Client: The target is the recombination protein RecR from Chloroflexota: MSSNNQVSISSIITELIGHLGQLPGIGPKTAERLAFHIIKAPESKIIELSKSLEKSKQMLTFCKICFIVTENDPCSICTNEYRDKSVLCIVHDSIDAYAIENTNSYTGTYHILNGSISPINGIGPQELTISNLIERINKSTPKEIIIATNPTIEGDATSTYIINQITNNEIKISRLAIGIPIGGDLDYTDNKTLTQAFNSRQSIR
The starting binder is a nanobody: QVQLVESGGGLVQAGGSLRLSCAASGSIFNVIWEGWYRQAPGKQRELVAAIAASGRITYADSVKGRFTLSRDNAKNTVYLQMNSLKPEDTAVYYCNVMAEESYWGQGTQVTVSS

Modelled complex:
């Protein structure tokens, strides 16, 4: 068992680990586990994954009206005549809009900001779709605007800026409620969520 | 045209204190935040501290507990009190007001000697 049997780590394996580790939420150990899973998986499964990655970059675009990630521009929500165009829901990202869609409880339309105002990252309103949103609001004059931005410092900064740009006082502006999860226990609810639920408590009488 | 005028930079020994101030020459509408960024040689500009229109203050982790941002509404001036200064705090400090566009001061040098 001399050094002639010693095997070096392949640069191909290292490169794959590196690419996976660049994804948000994937640390070095997770990237390694995913890489070796991919290496061991049936080739046909991995070829289909690769094709899906390429297709997502080639076939997806952003709706020119609401900026949702979509195959068709304008998107199927904006072109649907049965949607209530008088209600407009503002979200940070397409994933948030699709999460609301999956509830099957919302029949209005969306506007996707594609991010949030962030002092830490130096991201101001010009880097988001806010000017398009304000132009859309002035043209369509919705009856209600629903703020579905995240309840964070960045989300609050973003929503405050947008609200200040809306000069029509007849438009109802509402926000998604923050509360205890349905079926959840108080003692398992994180401190920030519990604080917001307490501060936003509703009167019964 | 609104100008941001910075003052208070300089040379200080480690452990010392400085107070930066930034005054705006006029009104800026729909301010999102006001505060300070810094840029050390060879590094990207980074947030130091900012106060949002709501009054909420954000600090970079590296300065929490040592720096204090405050605002004097009567003087239309933002202050950065820098205590327990370290050589790592050496940078050009820029006053910033973010609204629809970003407004920046000329920068003031802060140098912390060991």
């Amino acid at each position: 068992m001399s050094s002639n049997n010693q095997v070096s780590i392949s640069s191909i394996i290292t490169e794959l680990i590196g690419h996976l580790g660049q994804l948000p939420g994937i640390g070095p150990k997770t990237a390694e586990r995913l890489a070796f899973h991919i290496i061991k998986a049936p080739e046909s499964k991995i070829i289909e994954l690769s094709k899906s990655l390429e297709k997502s970059k080639q076939m997806l675009t952003f709706c020119k009206i609401c900026f949702i990630v979509t195959e068709n521009d304008p998107c199927s929500i904006c072109t649907n005549e049965y949607r209530d165009k008088s209600v407009l829901c503002i979200v940070h990202d397409s994933i948030d809009a699709y999460a609301i869609e999956n509830t099957n409880s919302y029949t209005g339309t969306y506007h996707i900001l594609n991010g949030s105002i962030s002092p830490i990252n130096g991201i101001g309103p010009q880097e988001l779709t806010i000017s398009n949103l304000i132009e859309r609001i002035n043209k369509s004059t919705p009856k209600e605007i629903i703020i579905a931005t995240n309840p964070t410092i960045e989300g609050d900064a973003t929503s405050t800026y947008i609200i200040n740009q809306i000069t029509n006082n007849e438009i109802k502006i509402s926000r998604l409620a923050i509360g205890i999860p349905i079926g959840g226990d108080l003692d398992y609810t994180d401190n920030k969520t519990l604080t917001q639920a307490f501060n936003s408590r509703q009167s019964i009488r | 045209q609104v100008q941001l005028v910075e003052s208070g930079g300089g040379l200080v020994q480690a452990g010392g204190s400085l107070r930066l101030s930034c005054a705006a020459s006029g009104s800026i509408f729909n301010v999102i935040w006001e505060g300070w960024y810094r840029q050390a040689p060879g590094k990207q500009r980074e947030l130091v501290a900012a106060i949002a229109a709501s009054g909420r203050i954000t600090y970079a982790d590296s300065v929490k507990g040592r720096f204090t941002l405050s605002r004097d509404n009567a003087k239309n001036t933002v202050y950065l009190q820098m205590n327990s200064l370290k050589p790592e705090d050496t940078a050009v400090y820029y006053c910033n007001v973010m609204a629809e566009e970003s407004y920046w001061g000329q920068g003031t040098q802060v140098t912390v000697s060991s």
Where do they meet?

Consultant: On the target's Ile117–Pro125 stretch and a helical face spanning Ile153 to Tyr161. Binder Trp33 lies against the former, Tyr37 hydrogen-bonds to Pro119's backbone, and Arg56 forms a salt bridge with Asp156. Numbering is sequential along each chain, not antibody-style; every residue we discuss numbered 117 or above is the target's. All structures and binding changes are computed predictions, not measurements.

Client: Predict how p.Asn30Tyr/p.Ile32Met/p.Ala99Asn affects complex formation.

Consultant: In CDR1, Ile32 contacts Ile117, Pro125 and Tyr161; Asn30 and CDR3's Ala99 only graze the target. Complex formation is predicted to be disfavoured. No reliable pose emerges, so contacts cannot explain why.

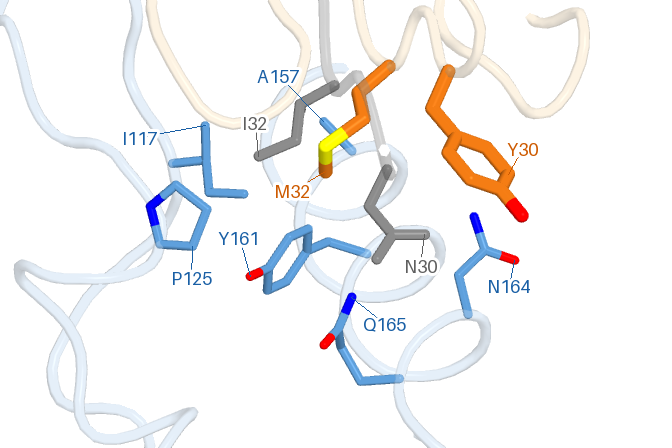
p.Ile32Met/p.Asn30Tyr near Ile117, Pro125 and Tyr161, with old side chains gray, new ones orange and target residues blue. In every panel, a dashed line is a polar contact in that particular model; the text follows the consensus of the predictions, so the two can differ.

Client: What is the net effect of p.Ile32Val/p.Ser54Asn/p.Ala99Met?

Consultant: Besides those Ile32 and Ala99 sites, this alters CDR2's Ser54, which has no steady contact. A net gain in binding is predicted, making this the baseline. Val32 keeps all three partners, Asn54 brushes Asp156 and Ala157, and binder Ala50 reaches Pro119. No single substitution can be credited.

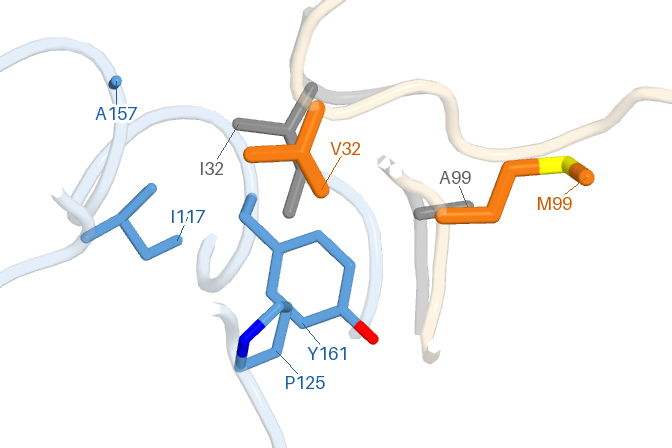
p.Ile32Val/p.Ala99Met beside Ile117, Pro125 and Tyr161.

Client: Should I expect p.Asn30Ser/p.Ala50Leu/p.Arg56Ser to leave binding intact?

Consultant: Asn30 grazes Tyr161; in CDR2, Ala50 touches Pro119 and Arg56 holds Ile153 and Asp156. Expect a large change for the worse. Both serines lack steady contacts, Leu50 meets Ile153, and the binder shifts, breaking Tyr37's hydrogen bond. Leucine may be too long beside Pro119.

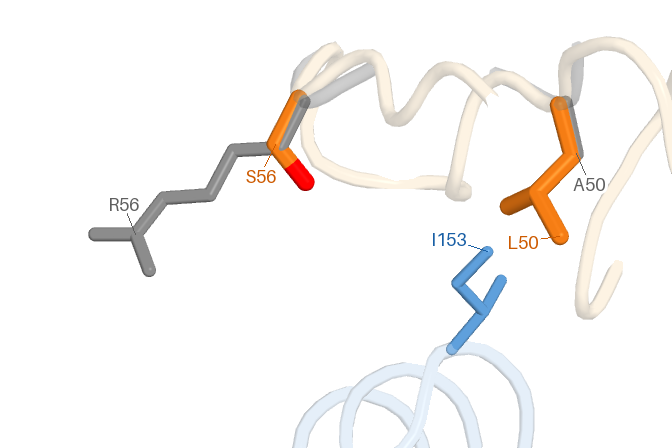
p.Arg56Ser/p.Ala50Leu near Ile153, with the old binder overlaid on the new pose.

Client: How does p.Ala52Leu affect complex formation?

Consultant: CDR2's Ala52 has no steady partner. Complex formation is predicted to be favoured, and leucine joins the baseline. It reaches Pro119, Ile153 and Ala157, probably filling a hydrophobic gap between the two parts of the site.

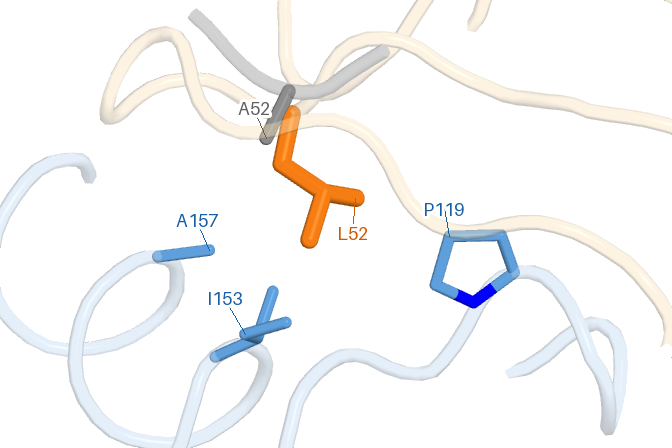
p.Ala52Leu among Pro119, Ile153 and Ala157.

Client: And the net effect of p.Ala53Phe?

Consultant: Neighbouring Ala53 skims Ala157 and Thr160. The prediction is a net loss. Phe53 rests on Thr160 and Asn164, but the binder moves, drawing Trp33 off Ile117, Ser118 and Gly122. In this setting, the ring apparently fits only by displacing the tryptophan's contacts.

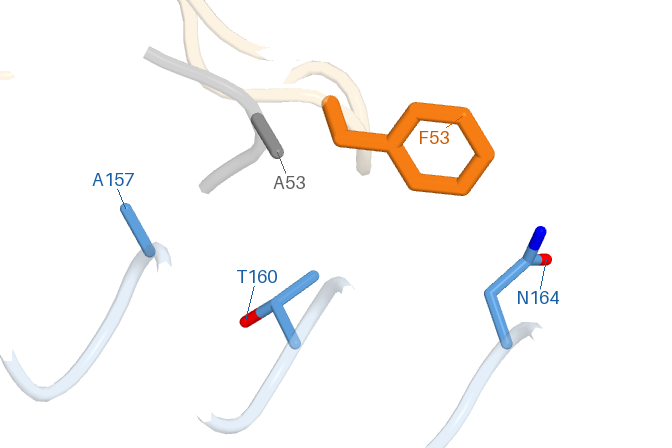
p.Ala53Phe with Ala157, Thr160 and Asn164.

Client: Does p.Leu52Ser/p.Asn54Phe/p.Ile57Phe leave binding intact?

Consultant: Leu52 spans its hydrophobic gap; Asn54 now hydrogen-bonds to Ile153's backbone and contacts Asp156, Ala157 and Thr160; CDR2's Ile57 has no steady partner. Predicted binding changes for the worse. The pose shifts, and Ser52 bonds to Asp156 but loses Pro119. Phe54 reaches Ser159 and Arg175, yet cannot make asparagine's side-chain hydrogen bonds. Either loss could matter.

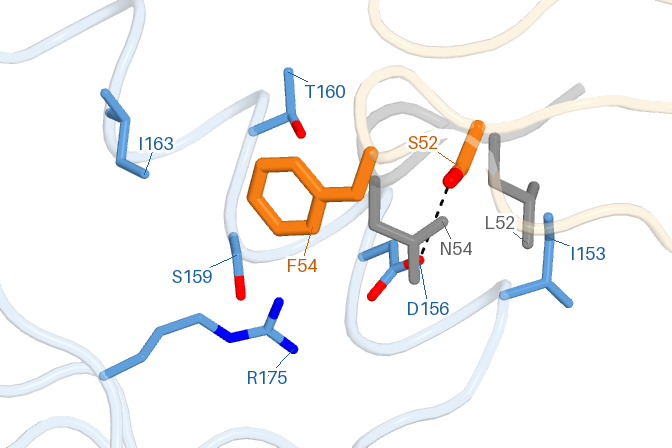
p.Asn54Phe/p.Leu52Ser near Ile153, Asp156 and Arg175, with the old binder overlaid on the new pose.

Client: What does p.Trp33Phe/p.Leu52Val/p.Glu100Leu do to complex formation?

Consultant: CDR1's Trp33 covers Ile117–Pro119 and Gly122–Gly124, Leu52 bridges Pro119 and Ile153, and CDR3's Glu100 makes a backbone hydrogen bond with Gln126. The complex is predicted to be disfavoured. In a shifted pose, Phe33 keeps only Pro119 of those six, Val52 loses Pro119, and the Gln126 bond disappears. The smaller ring probably cannot cover that stretch.

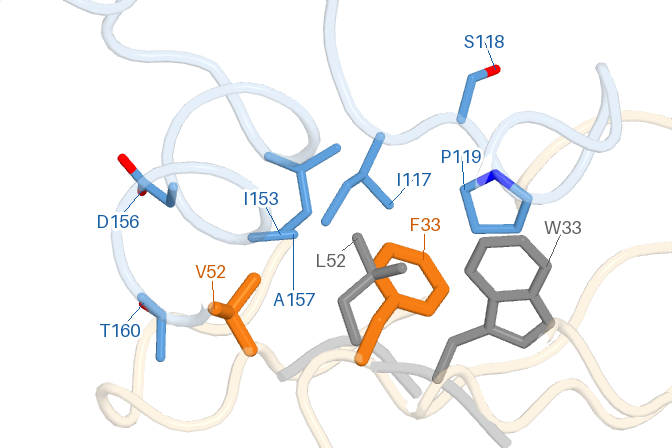
p.Trp33Phe/p.Leu52Val around Ile117, Pro119 and Ile153.

Client: What is the net result of p.Arg56Gly/p.Thr58Lys/p.Met99Ala?

Consultant: Arg56 pairs with Asp156, CDR2's Thr58 skims Pro119, Ile120 and Glu154, and Met99 brushes Pro125. A net loss is expected. Lys58 takes over the salt bridge, while the binder shifts and Trp33 leaves Ile117. Lysine may be pulling it out of register.

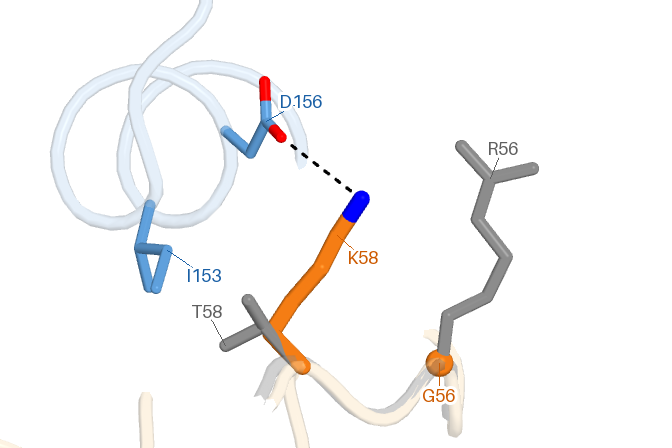
p.Thr58Lys/p.Arg56Gly near Ile153 and Asp156, with the old binder overlaid on the new pose.

Client: Would p.Val32Phe/p.Asn54Leu/p.Ile57Phe preserve binding or change it?

Consultant: Val32 contacts Ile117, Pro125 and Tyr161, Asn54 bonds to Ile153, and Ile57 sits free. Expect a sharp change for the worse. Phe32 keeps valine's partners, but Leu54 loses the hydrogen bond and Trp33 slides toward Ile153. Extra bulk at 32 or lost polarity at 54 could be responsible.

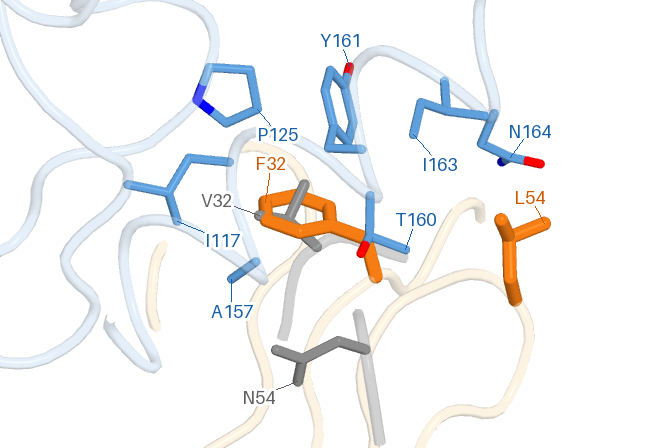
p.Val32Phe/p.Asn54Leu near Ile117, Pro125, Thr160 and Tyr161.

Client: How does complex formation fare with p.Ala50Val/p.Ala53Ser/p.Arg56Asp?

Consultant: Ala50 touches Pro119, Ala53 skims Ala157 and Thr160, and Arg56 pairs with Asp156. Complex formation is predicted to be essentially unaffected, so the baseline stays. Val50 retains Pro119, Ser53 grazes Thr160 and Asp56 grazes Ile153. Tolerating this charge reversal suggests the salt bridge contributes little.

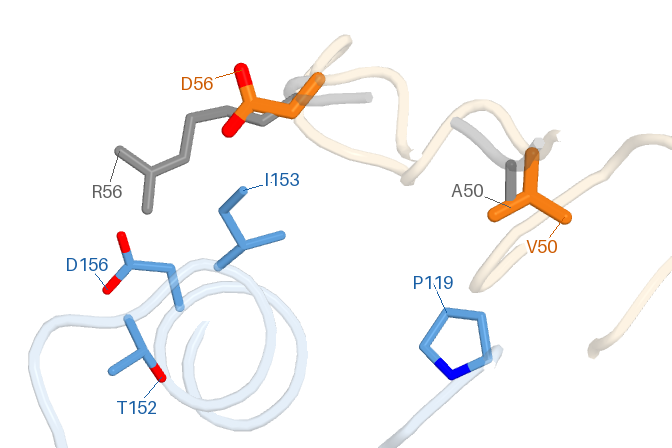
p.Arg56Asp/p.Ala50Val near Pro119, Ile153 and Asp156.

Client: What is the net effect of p.Asn54Arg?

Consultant: Asn54 sits against the helix, bonded to Ile153's backbone. Predicted binding shows a net loss. Arg54 merely brushes Thr160 and Ile163, suggesting that a short polar side chain fits where a long one cannot.

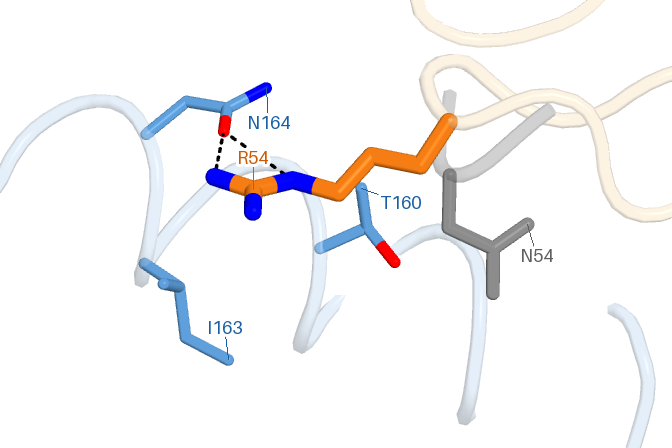
p.Asn54Arg near Thr160 and Ile163, with the old binder overlaid on the new pose.

Client: Should binding stay intact with p.Val32Thr/p.Ala53Leu/p.Met99Lys?

Consultant: Val32 and Met99 both touch Pro125, and Ala53 skims the helix. It is predicted to change greatly for the worse. Thr32 loses Pro125, Leu53 reaches Thr160, Tyr161 and Asn164, and Trp33 is displaced. That resembles the p.Ala53Phe round, perhaps aggravated by a hydroxyl in valine's hydrophobic spot.

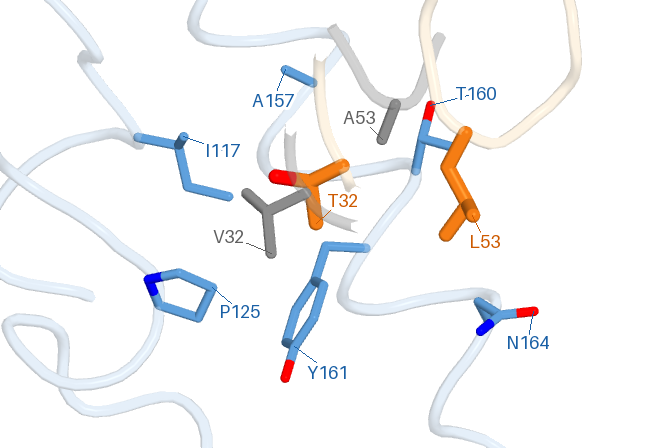
p.Val32Thr/p.Ala53Leu near Pro125, Thr160, Tyr161 and Asn164.

Client: Predict complex formation for p.Trp33Leu/p.Leu52Trp/p.Thr58Arg.

Consultant: Trp33 covers its six residues, Leu52 fills the gap, and Thr58 grazes Pro119 and Ile120. Complex formation is predicted to be disfavoured. Leu33 keeps only Pro119, Trp52 and Arg58 both engage Asp156, and the shifted binder loses Tyr37's bond. Gains at Asp156 seem poor compensation.

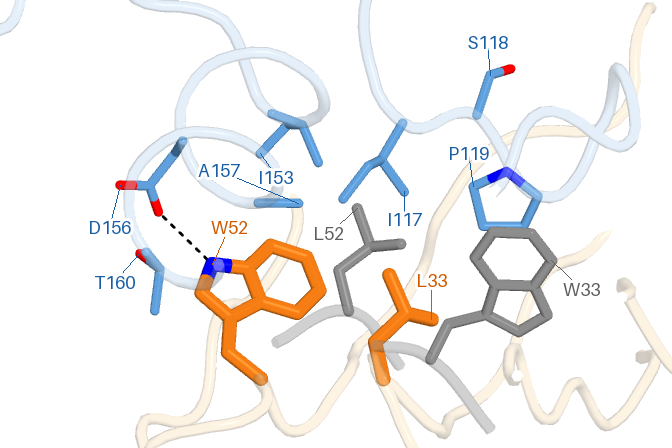
p.Trp33Leu/p.Leu52Trp around Pro119, Ile153 and Asp156.

Client: What net effect follows from p.Ala53Phe/p.Thr58Ile/p.Met98Glu?

Consultant: Ala53 and Thr58 touch only lightly, while CDR3's Met98 lies on Gly124 and Pro125. A net gain is predicted, and all three enter the baseline. Ile58 contacts Pro119, Ile120, Ile153 and Glu154; Phe53 settles on Ala157, Thr160 and Tyr161; Glu98 sits near the like-charged Glu127. Since Phe53 alone lost ground, its companions matter. Plausibly Ile58's hydrophobic packing steadies the pose.

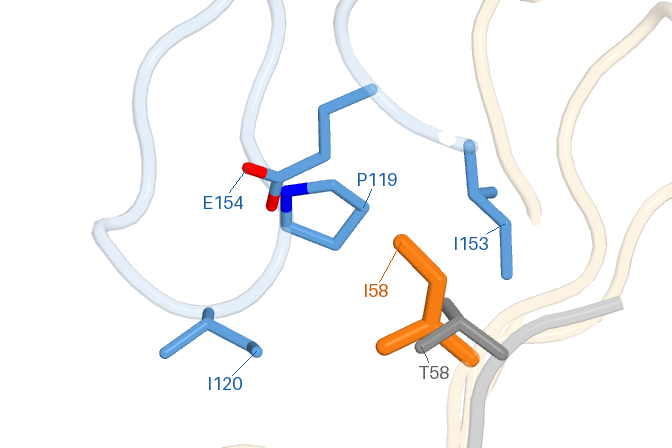
p.Thr58Ile among Pro119, Ile120, Ile153 and Glu154.

Client: Is binding left intact by p.Val32Ala/p.Trp33Arg/p.Phe53Tyr?

Consultant: Val32 contacts Ile117 and Pro125, Trp33 its usual stretch, and Phe53 the helix. Expect it to change, much for the worse. With no dependable pose the cause is uncertain, though putting a charge in place of the broad aromatic ring is a likely suspect.

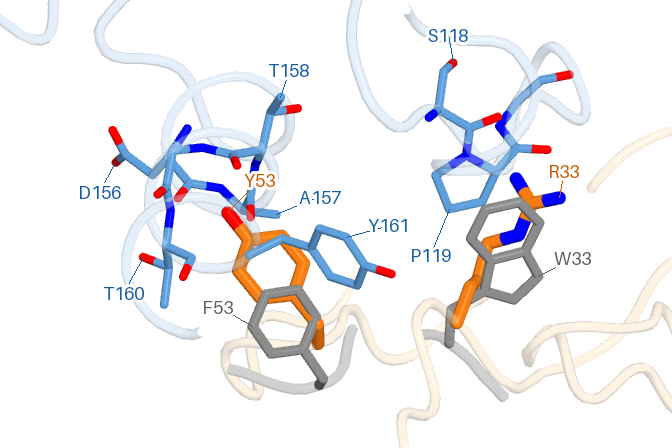
p.Trp33Arg/p.Phe53Tyr near Pro119, Ala157 and Tyr161, with the variant overlaid on the earlier pose.

Client: How does p.Leu52Ile/p.Phe53His/p.Arg56Phe affect complex formation?

Consultant: Leu52 now touches Pro119 and Ala157, Phe53 reaches Tyr161, and Arg56 holds Ile153 and Asp156. The prediction is a disfavoured complex. Ile52 loses Ala157, His53 gains a bond to Ala157's backbone but loses Tyr161, and Phe56 keeps only Ile153. Thinner hydrophobic coverage may explain it.

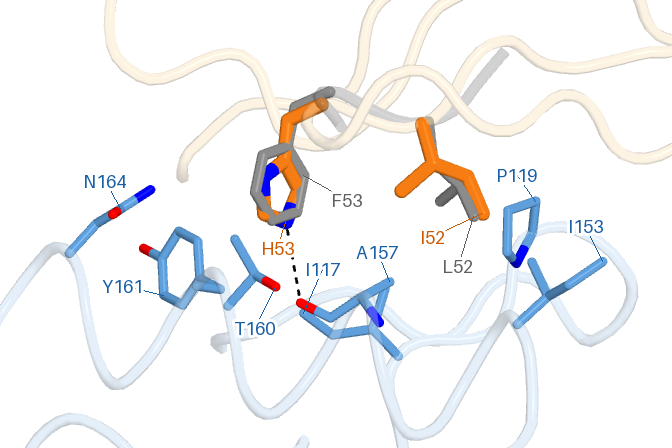
p.Phe53His/p.Leu52Ile near Pro119, Ala157 and Tyr161.

Client: What is the net effect of p.Ile28Leu/p.Leu52Tyr/p.Arg56Gly?

Consultant: CDR1's Ile28 has no steady contact, Leu52 touches Pro119 and Ala157, and Arg56 pairs with Asp156 but lies near the like-charged Lys192. A net gain is predicted, giving a new baseline. Tyr52 hydrogen-bonds to Ile117's backbone and contacts Ile117, Pro119, Ile153, Glu154 and Ala157. Leu28 stays free and Gly56 only grazes Ile153, so tyrosine is the likeliest contributor, though it is not isolated.

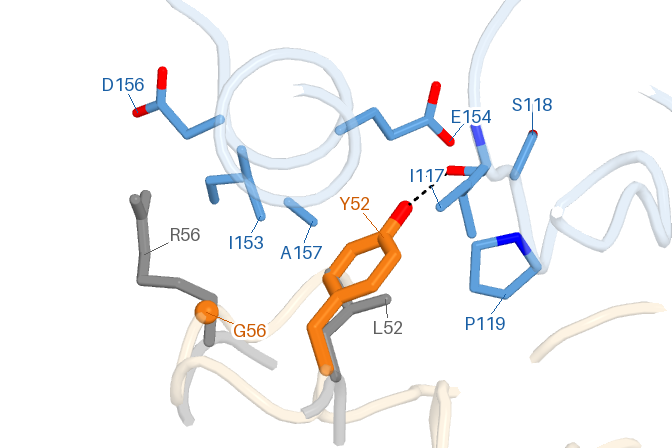
p.Leu52Tyr/p.Arg56Gly among Ile117, Pro119, Ile153 and Ala157.

Client: Which design is best overall?

Consultant: That one, with a confidently modelled interface and far better predicted binding than the start: QVQLVESGGGLVQAGGSLRLSCAASGSLFNVVWEGWYRQAPGKQRELVAAIYFNGGIIYADSVKGRFTLSRDNAKNTVYLQMNSLKPEDTAVYYCNVEMEESYWGQGTQVTVSS

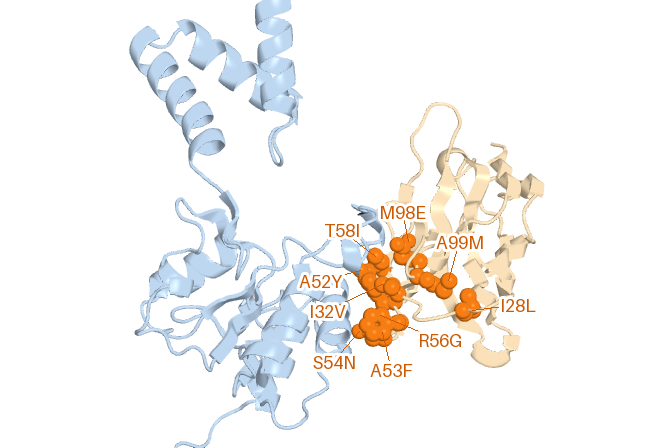
The final complex, target pale blue and binder pale orange, with side chains differing from the start as orange spheres.

Client: What does this target want from a binder?

Consultant: The predictions favour hydrophobic coverage around Pro119, fastened by hydrogen bonds to the target's backbone. Keep Trp33 across Ile117–Gly124, Tyr37 bonded to Pro119, framework Leu47 against Pro119 and Ile120, and the backbone bond between Glu100 and Gln126. They favour compact nonpolar residues at 32 and 50, leucine or seemingly better tyrosine at 52, asparagine at 54, and isoleucine at 58. Phe53 suits the helix only in the right company.

The salt bridge from 56 to Asp156 looks dispensable. Avoid replacing Trp33, putting large residues at 54 or positive charges at 58, and accepting new contacts that drag Trp33 toward the helix.